Mutating an antibody Fv against a DUF4160 domain-containing protein

The antibody covers a mixed surface on its target, a DUF4160 domain-containing protein from Pseudomonadota. Strands present aromatic side chains and exposed backbone, nearby loops carry acidic residues and prolines, and a helix offers small hydrophobic residues beside an arginine. Broadly, the heavy chain lies over the strands and adjoining loops, while the light chain spans strand, loop and helix.

Target sequence: MSPVVFRHRGYRFLFYANEGTPREPPHIHVIKDHIDAKFWLWPDVSLAYNDGFDARIVRKLIPIIEAQRGTIERAWNDFFGEAD

Starting heavy-chain and light-chain variable domains: VH: EVQLQQSGTVLARPGASVKMSCEASGYTFTDDRMHWLKKRPGQGLEWIGTINPAKGKTSYNQRFKGKAKLTAVTSTSTAYMELSSLTNEDSAVYYCTRQSTLTPLGNAFAYWGQGTTLTVSS VL: DIQMTQTTSSLSASLGDRVTISCRASQDILKDLTWYQQKPDGTVKLLIYYASRLYSGVPSRFSGSGSGTDYSLTISNLEQEDVANYFCQQSLVHPFTFGGGTKLEIK

Every structure here is a computed model, and every binding outcome is a prediction drawn from such models, not a measurement. Residues are numbered sequentially along each chain shown, without a standard antibody scheme. Each variant is built on and compared with the current lead, the best design so far.

1. As long as light-chain aspartate 28 to tyrosine is included, the binder is predicted to underperform the current lead. In the starting design, this CDR-L1 residue hydrogen-bonds through its backbone to Arg59 on the target's helix. Tyrosine has the same backbone atoms, yet the variant cannot be placed on the target with confidence, so its contacts are unknown. A bulky ring may be hard to accommodate beside the arginine. The aspartate stays.

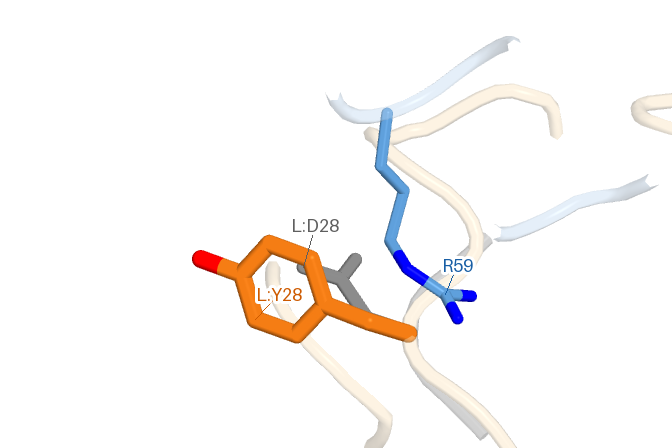
Light-chain aspartate 28 to tyrosine near target Arg59, with the old side chain in gray, the new one in orange and the target in blue. Dashes in these pictures mark polar contacts in a single prediction; the text follows the consensus of the predictions, so the two can differ.

2. Relative to the current lead, heavy-chain threonine 103 to isoleucine makes the predicted interaction neither stronger nor weaker. Threonine at this CDR-H3 position only grazes target Trp40, and isoleucine does the same. Extra hydrophobic surface usually pays when it becomes buried, and this position seems too peripheral for that. The mutation is not kept.

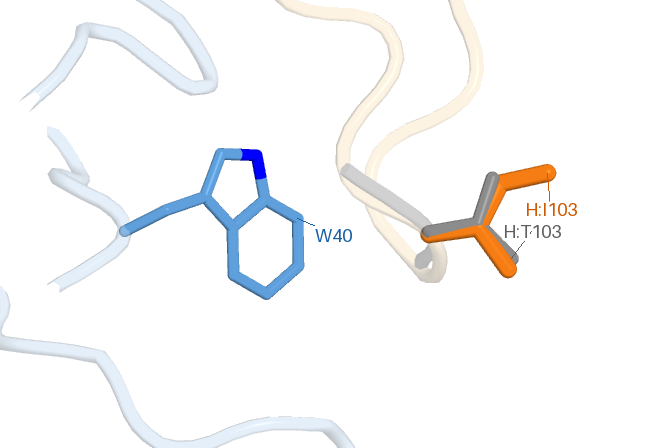
Heavy-chain threonine 103 to isoleucine, shown with target Trp40.

3. The bottom line on light-chain arginine 53 to glutamate is poorer predicted binding. The arginine, in CDR-L2, rests against target Pro43 and forms a salt bridge with the neighboring Asp44. With glutamate, no reliable model of the complex emerges. The likely trouble is that a negative charge now faces an acidic loop, turning attraction into repulsion. The starting design remains the current lead.

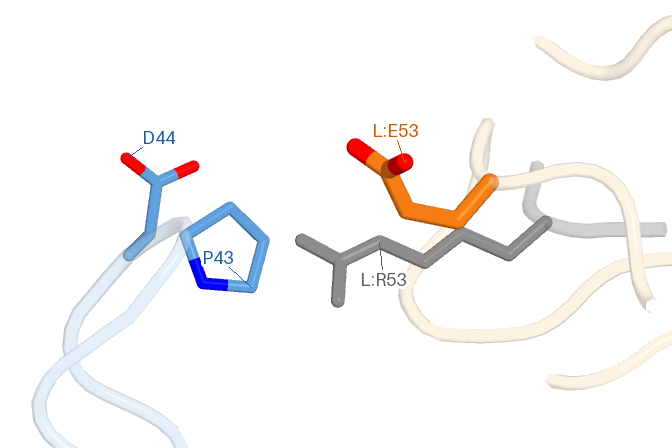
Light-chain arginine 53 to glutamate, shown with target Pro43 and Asp44.

4. For light-chain aspartate 28 to serine together with light-chain histidine 94 to tyrosine, the model suggests that affinity ends up higher than before. Serine preserves the backbone hydrogen bond to target Arg59. In CDR-L3, the histidine's hydrogen bond to the backbone of target Asn50 gives way to a tyrosine that both hydrogen-bonds to target Asp51 and packs against it. A phenolic hydroxyl is a good donor for a carboxylate, which makes this an appealing explanation, but the variant cannot separate the two mutations. Both enter the current lead.

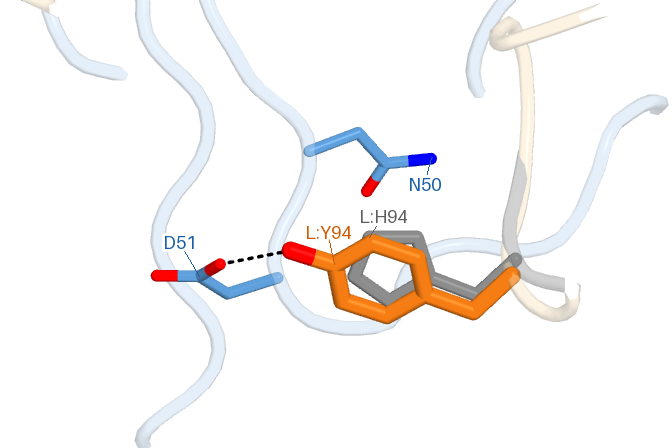
Light-chain histidine 94 to tyrosine, shown with target Asn50 and Asp51.

5. Carrying heavy-chain glycine 106 to tryptophan and light-chain leucine 30 to tryptophan, the binder is severely impaired in predicted binding relative to the current lead. The CDR-H3 glycine lies in light contact with target Trp40, Leu47 and Ala48, while the CDR-L1 leucine leans on target Arg59. The variant has no dependable binding arrangement. Either large ring could crowd the interface, and losing glycine could also strain its loop, so neither mutation can be singled out. Both are dropped.

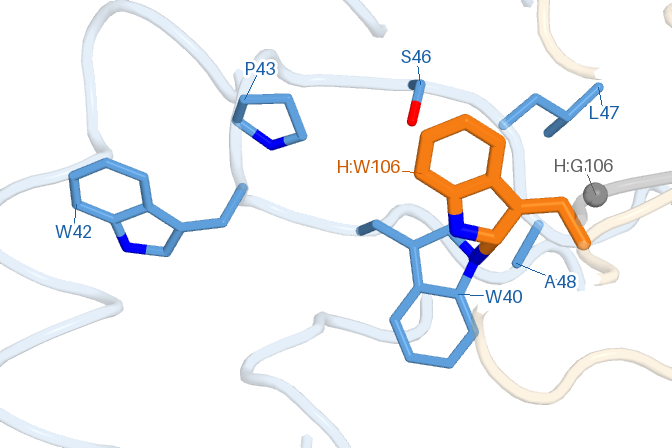
Heavy-chain glycine 106 to tryptophan, shown with nearby target residues including Trp40, Leu47 and Ala48.

6. With heavy-chain arginine 33 to lysine included, the binder is expected to fall short of the current lead. This CDR-H1 arginine makes a salt bridge with target Asp51 and also lies against target Tyr49. Lysine keeps the salt bridge but loses the packing. Charge alone appears insufficient here, perhaps because arginine's flat guanidinium group suits an aromatic neighbor better than lysine's compact amine does. The arginine is retained.

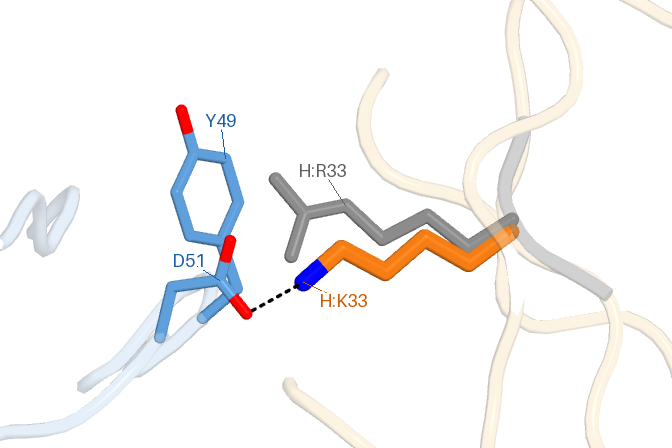
Heavy-chain arginine 33 to lysine, shown with target Tyr49 and Asp51.

7. Compared with the current lead, light-chain leucine 92 to glycine makes the modelled interaction much weaker. The CDR-L3 leucine hydrogen-bonds through its backbone to target Asn50 and sets its side chain against Ala55 and Val58 of the target's helix. The glycine variant yields no trustworthy complex. Removing the side chain presumably leaves that hydrophobic patch uncovered, and the added flexibility may unsettle the backbone bond too. The mutation is rejected.

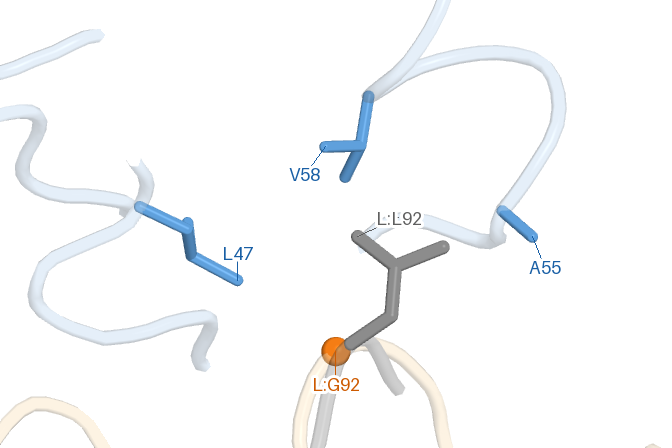
Light-chain leucine 92 to glycine, shown with target Leu47, Ala55 and Val58.

8. For light-chain tyrosine 94 to leucine, the verdict is far poorer predicted binding. Tyrosine packs against target Asp51 and hydrogen-bonds to it, whereas leucine leaves the binder's placement uncertain. Both histidine and tyrosine offer a ring that can hydrogen-bond at this position. Leucine offers neither ring nor polar group, which probably makes it a poor neighbor for a carboxylate. The tyrosine stays.

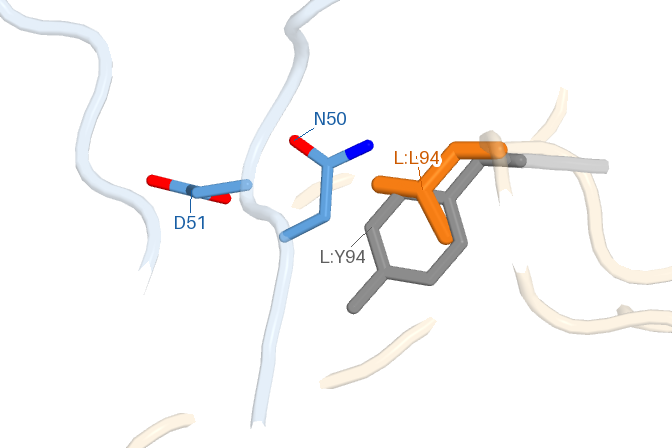
Light-chain tyrosine 94 to leucine, shown with target Asn50 and Asp51.

9. The model suggests that light-chain serine 91 to methionine leaves affinity about where it was. Old and new side chains alike only brush target Leu47, so the added length in CDR-L3 finds little to engage. Elsewhere, heavy-chain Lys57 gains a salt bridge with target Asp51, but the overall prediction does not move. A new contact in a model need not mean a better design, and the current lead is unchanged.

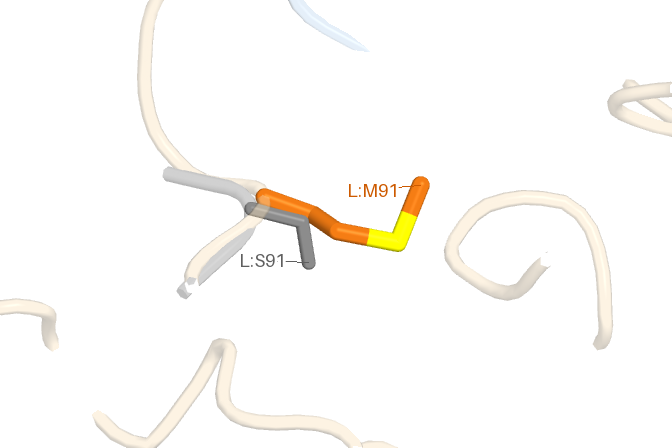
Light-chain serine 91 to methionine, with no target residue close enough to be drawn.

10. Carrying heavy-chain leucine 102 to isoleucine and light-chain tyrosine 50 to isoleucine, the binder is essentially level with the current lead in predicted binding. In CDR-H3, isoleucine packs against target Glu24 just as leucine does. In CDR-L2, the tyrosine rests on target Ser46 and hydrogen-bonds to the backbone of target Leu47, while its replacement keeps only a faint touch on Ser46. Meanwhile, heavy-chain Pro104 gains packing against target Pro25. Gains and losses may cancel, or each may be small. Neither mutation is carried forward.

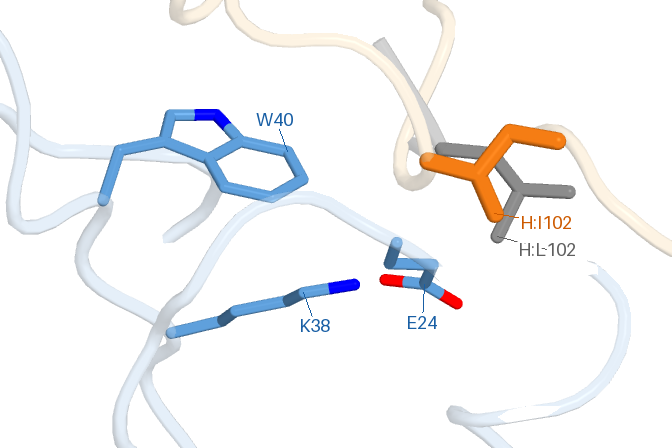
Heavy-chain leucine 102 to isoleucine, shown with target Glu24, Lys38 and Trp40.

11. As long as light-chain leucine 30 to serine is present, the binder is predicted to outbind the current lead. Leucine packs against target Arg59, whereas serine only skims Arg59 and Ile62 on the same helix. The contacts do not explain the gain, since packing is lost. A small polar residue may simply sit more comfortably beside the charged arginine, an idea compatible with variant 5 but not established by it. Serine joins the current lead.

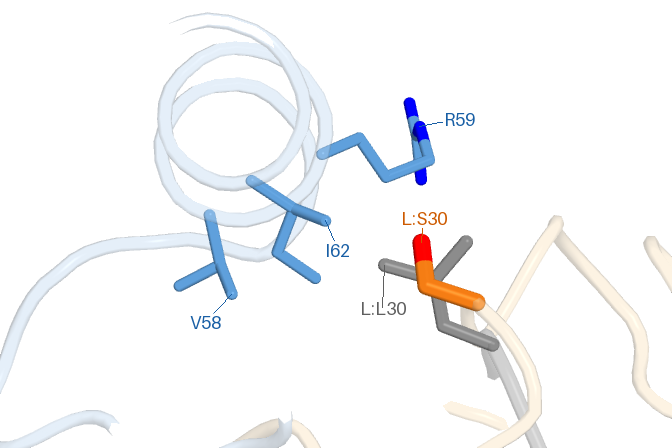
Light-chain leucine 30 to serine, shown with target Val58, Arg59 and Ile62.

12. Relative to the current lead, heavy-chain leucine 102 to lysine makes the computed interaction stronger. Lysine keeps the packing against target Glu24 and adds a salt bridge to it. Its hydrocarbon stem can stand in for leucine while its amine meets the carboxylate. The added charge is the probable benefit, given that the uncharged isoleucine in variant 10 makes no such bridge. The lysine is carried forward.

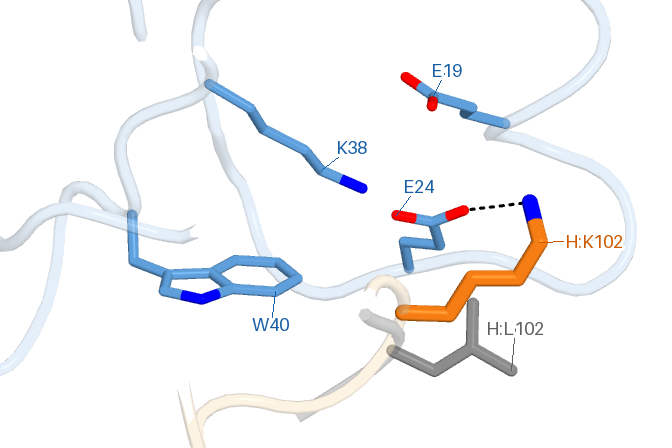
Heavy-chain leucine 102 to lysine, shown with target Glu19, Glu24, Lys38 and Trp40.

13. The bottom line on light-chain arginine 53 to tyrosine is that predicted binding is largely unaffected. In the current lead, the arginine still packs against target Pro43 but no longer shows its salt bridge with Asp44. Tyrosine keeps the proline contact and hydrogen-bonds to that aspartate. Read alongside variant 3, this suggests that positive charge is optional here, while negative charge is unwelcome. The arginine remains.

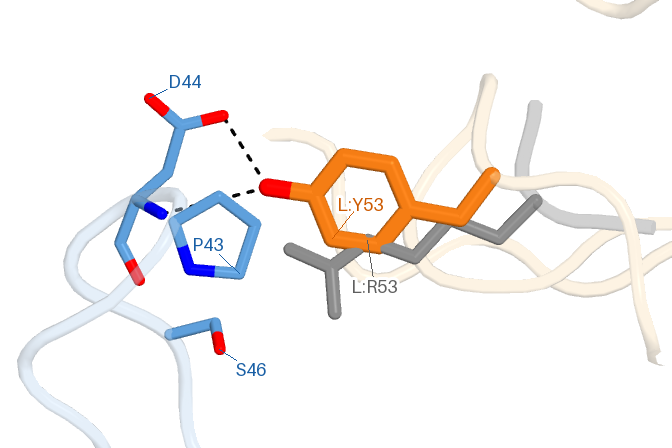
Light-chain arginine 53 to tyrosine, shown with target Pro43, Asp44 and Ser46.

14. According to the model, light-chain leucine 92 to isoleucine leaves affinity higher than before. Both residues make the backbone hydrogen bond to target Asn50 and pack against target Ala55 and Val58, so their own contacts do not account for the difference. Nearby, light-chain Ser28 gains packing against target Arg59. Isoleucine branches closer to the backbone and may steady the loop or fit the helix more snugly, the opposite of what glycine is likely to do. It becomes part of the current lead.

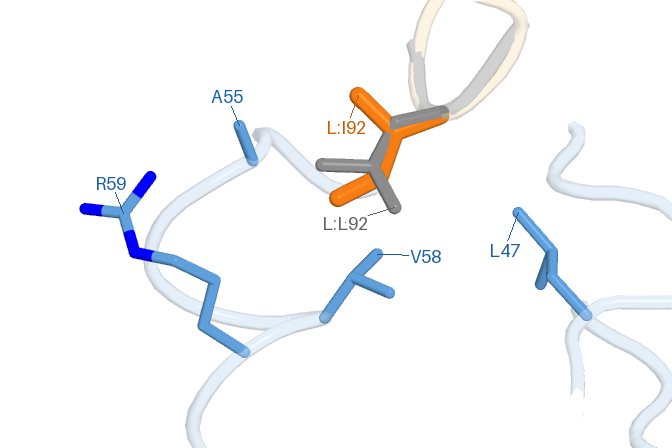
Light-chain leucine 92 to isoleucine, shown with target Leu47, Ala55, Val58 and Arg59.

15. Carrying light-chain serine 28 to aspartate, the binder is practically unchanged in predicted binding from the current lead. The restored aspartate makes the same backbone hydrogen bond and packing with target Arg59 as serine does. Either small residue seems to serve, unlike the tyrosine of variant 1. This also points to light-chain Tyr94 as the likely source of the gain in variant 4, although the background has since changed. Serine is kept.

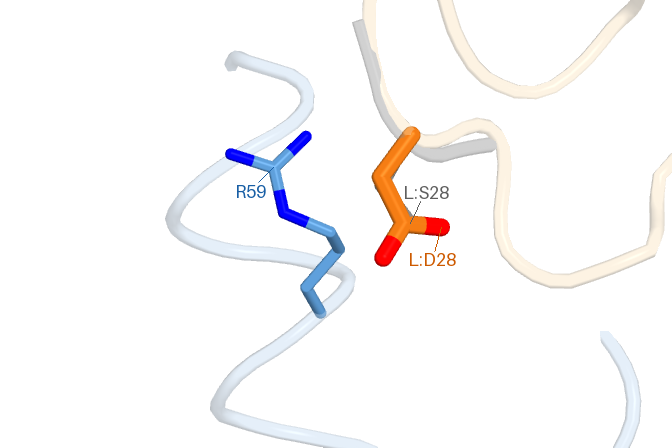
Light-chain serine 28 to aspartate, shown with target Arg59.

The best design overall is variant 14, which is predicted to bind far better than the starting antibody and has a confidently modelled interface. It carries heavy-chain Lys102 and light-chain Ser28, Ser30, Ile92 and Tyr94.

Final sequences: VH: EVQLQQSGTVLARPGASVKMSCEASGYTFTDDRMHWLKKRPGQGLEWIGTINPAKGKTSYNQRFKGKAKLTAVTSTSTAYMELSSLTNEDSAVYYCTRQSTKTPLGNAFAYWGQGTTLTVSS VL: DIQMTQTTSSLSASLGDRVTISCRASQSISKDLTWYQQKPDGTVKLLIYYASRLYSGVPSRFSGSGSGTDYSLTISNLEQEDVANYFCQQSIVYPFTFGGGTKLEIK

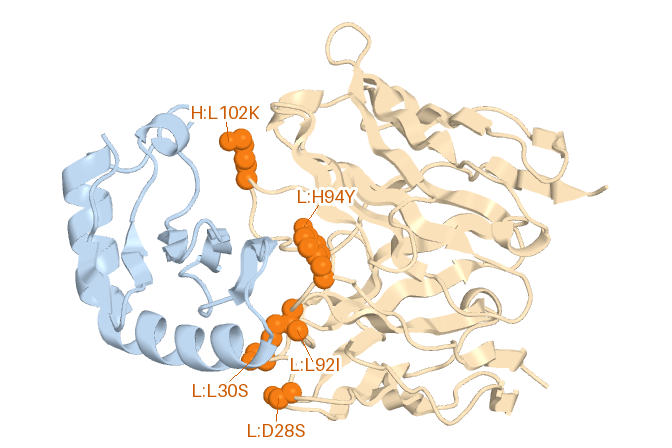
The whole final complex, with the target in pale blue, the binder in pale orange and the side chains that differ from the start as orange spheres.

Against the target's acidic loops, the predictions favor side chains that combine packing with a polar partner. Heavy-chain Arg33 pairs with target Asp51 while covering Tyr49, light-chain Tyr94 hydrogen-bonds to the same aspartate, and heavy-chain Lys102 pairs with target Glu24. Light-chain position 53 accepts arginine or tyrosine beside target Pro43 and Asp44.

Along the target's helix, they favor a branched hydrophobic residue at light-chain position 92, with isoleucine the best tried against Ala55 and Val58. Near target Arg59 they favor small residues: serine or aspartate at light-chain position 28 and serine at 30. Heavy-chain Gln99, Thr101 and Pro104 and light-chain Val93 also contact the target but are untested, while the larger side chains tried at heavy-chain 103 and light-chain 91 bring no predicted benefit.

The models argue against lysine at heavy-chain 33, and against tyrosine at 28, glutamate at 53, glycine at 92 and leucine at 94 in the light chain. They also disfavor placing tryptophans together at heavy-chain 106 and light-chain 30.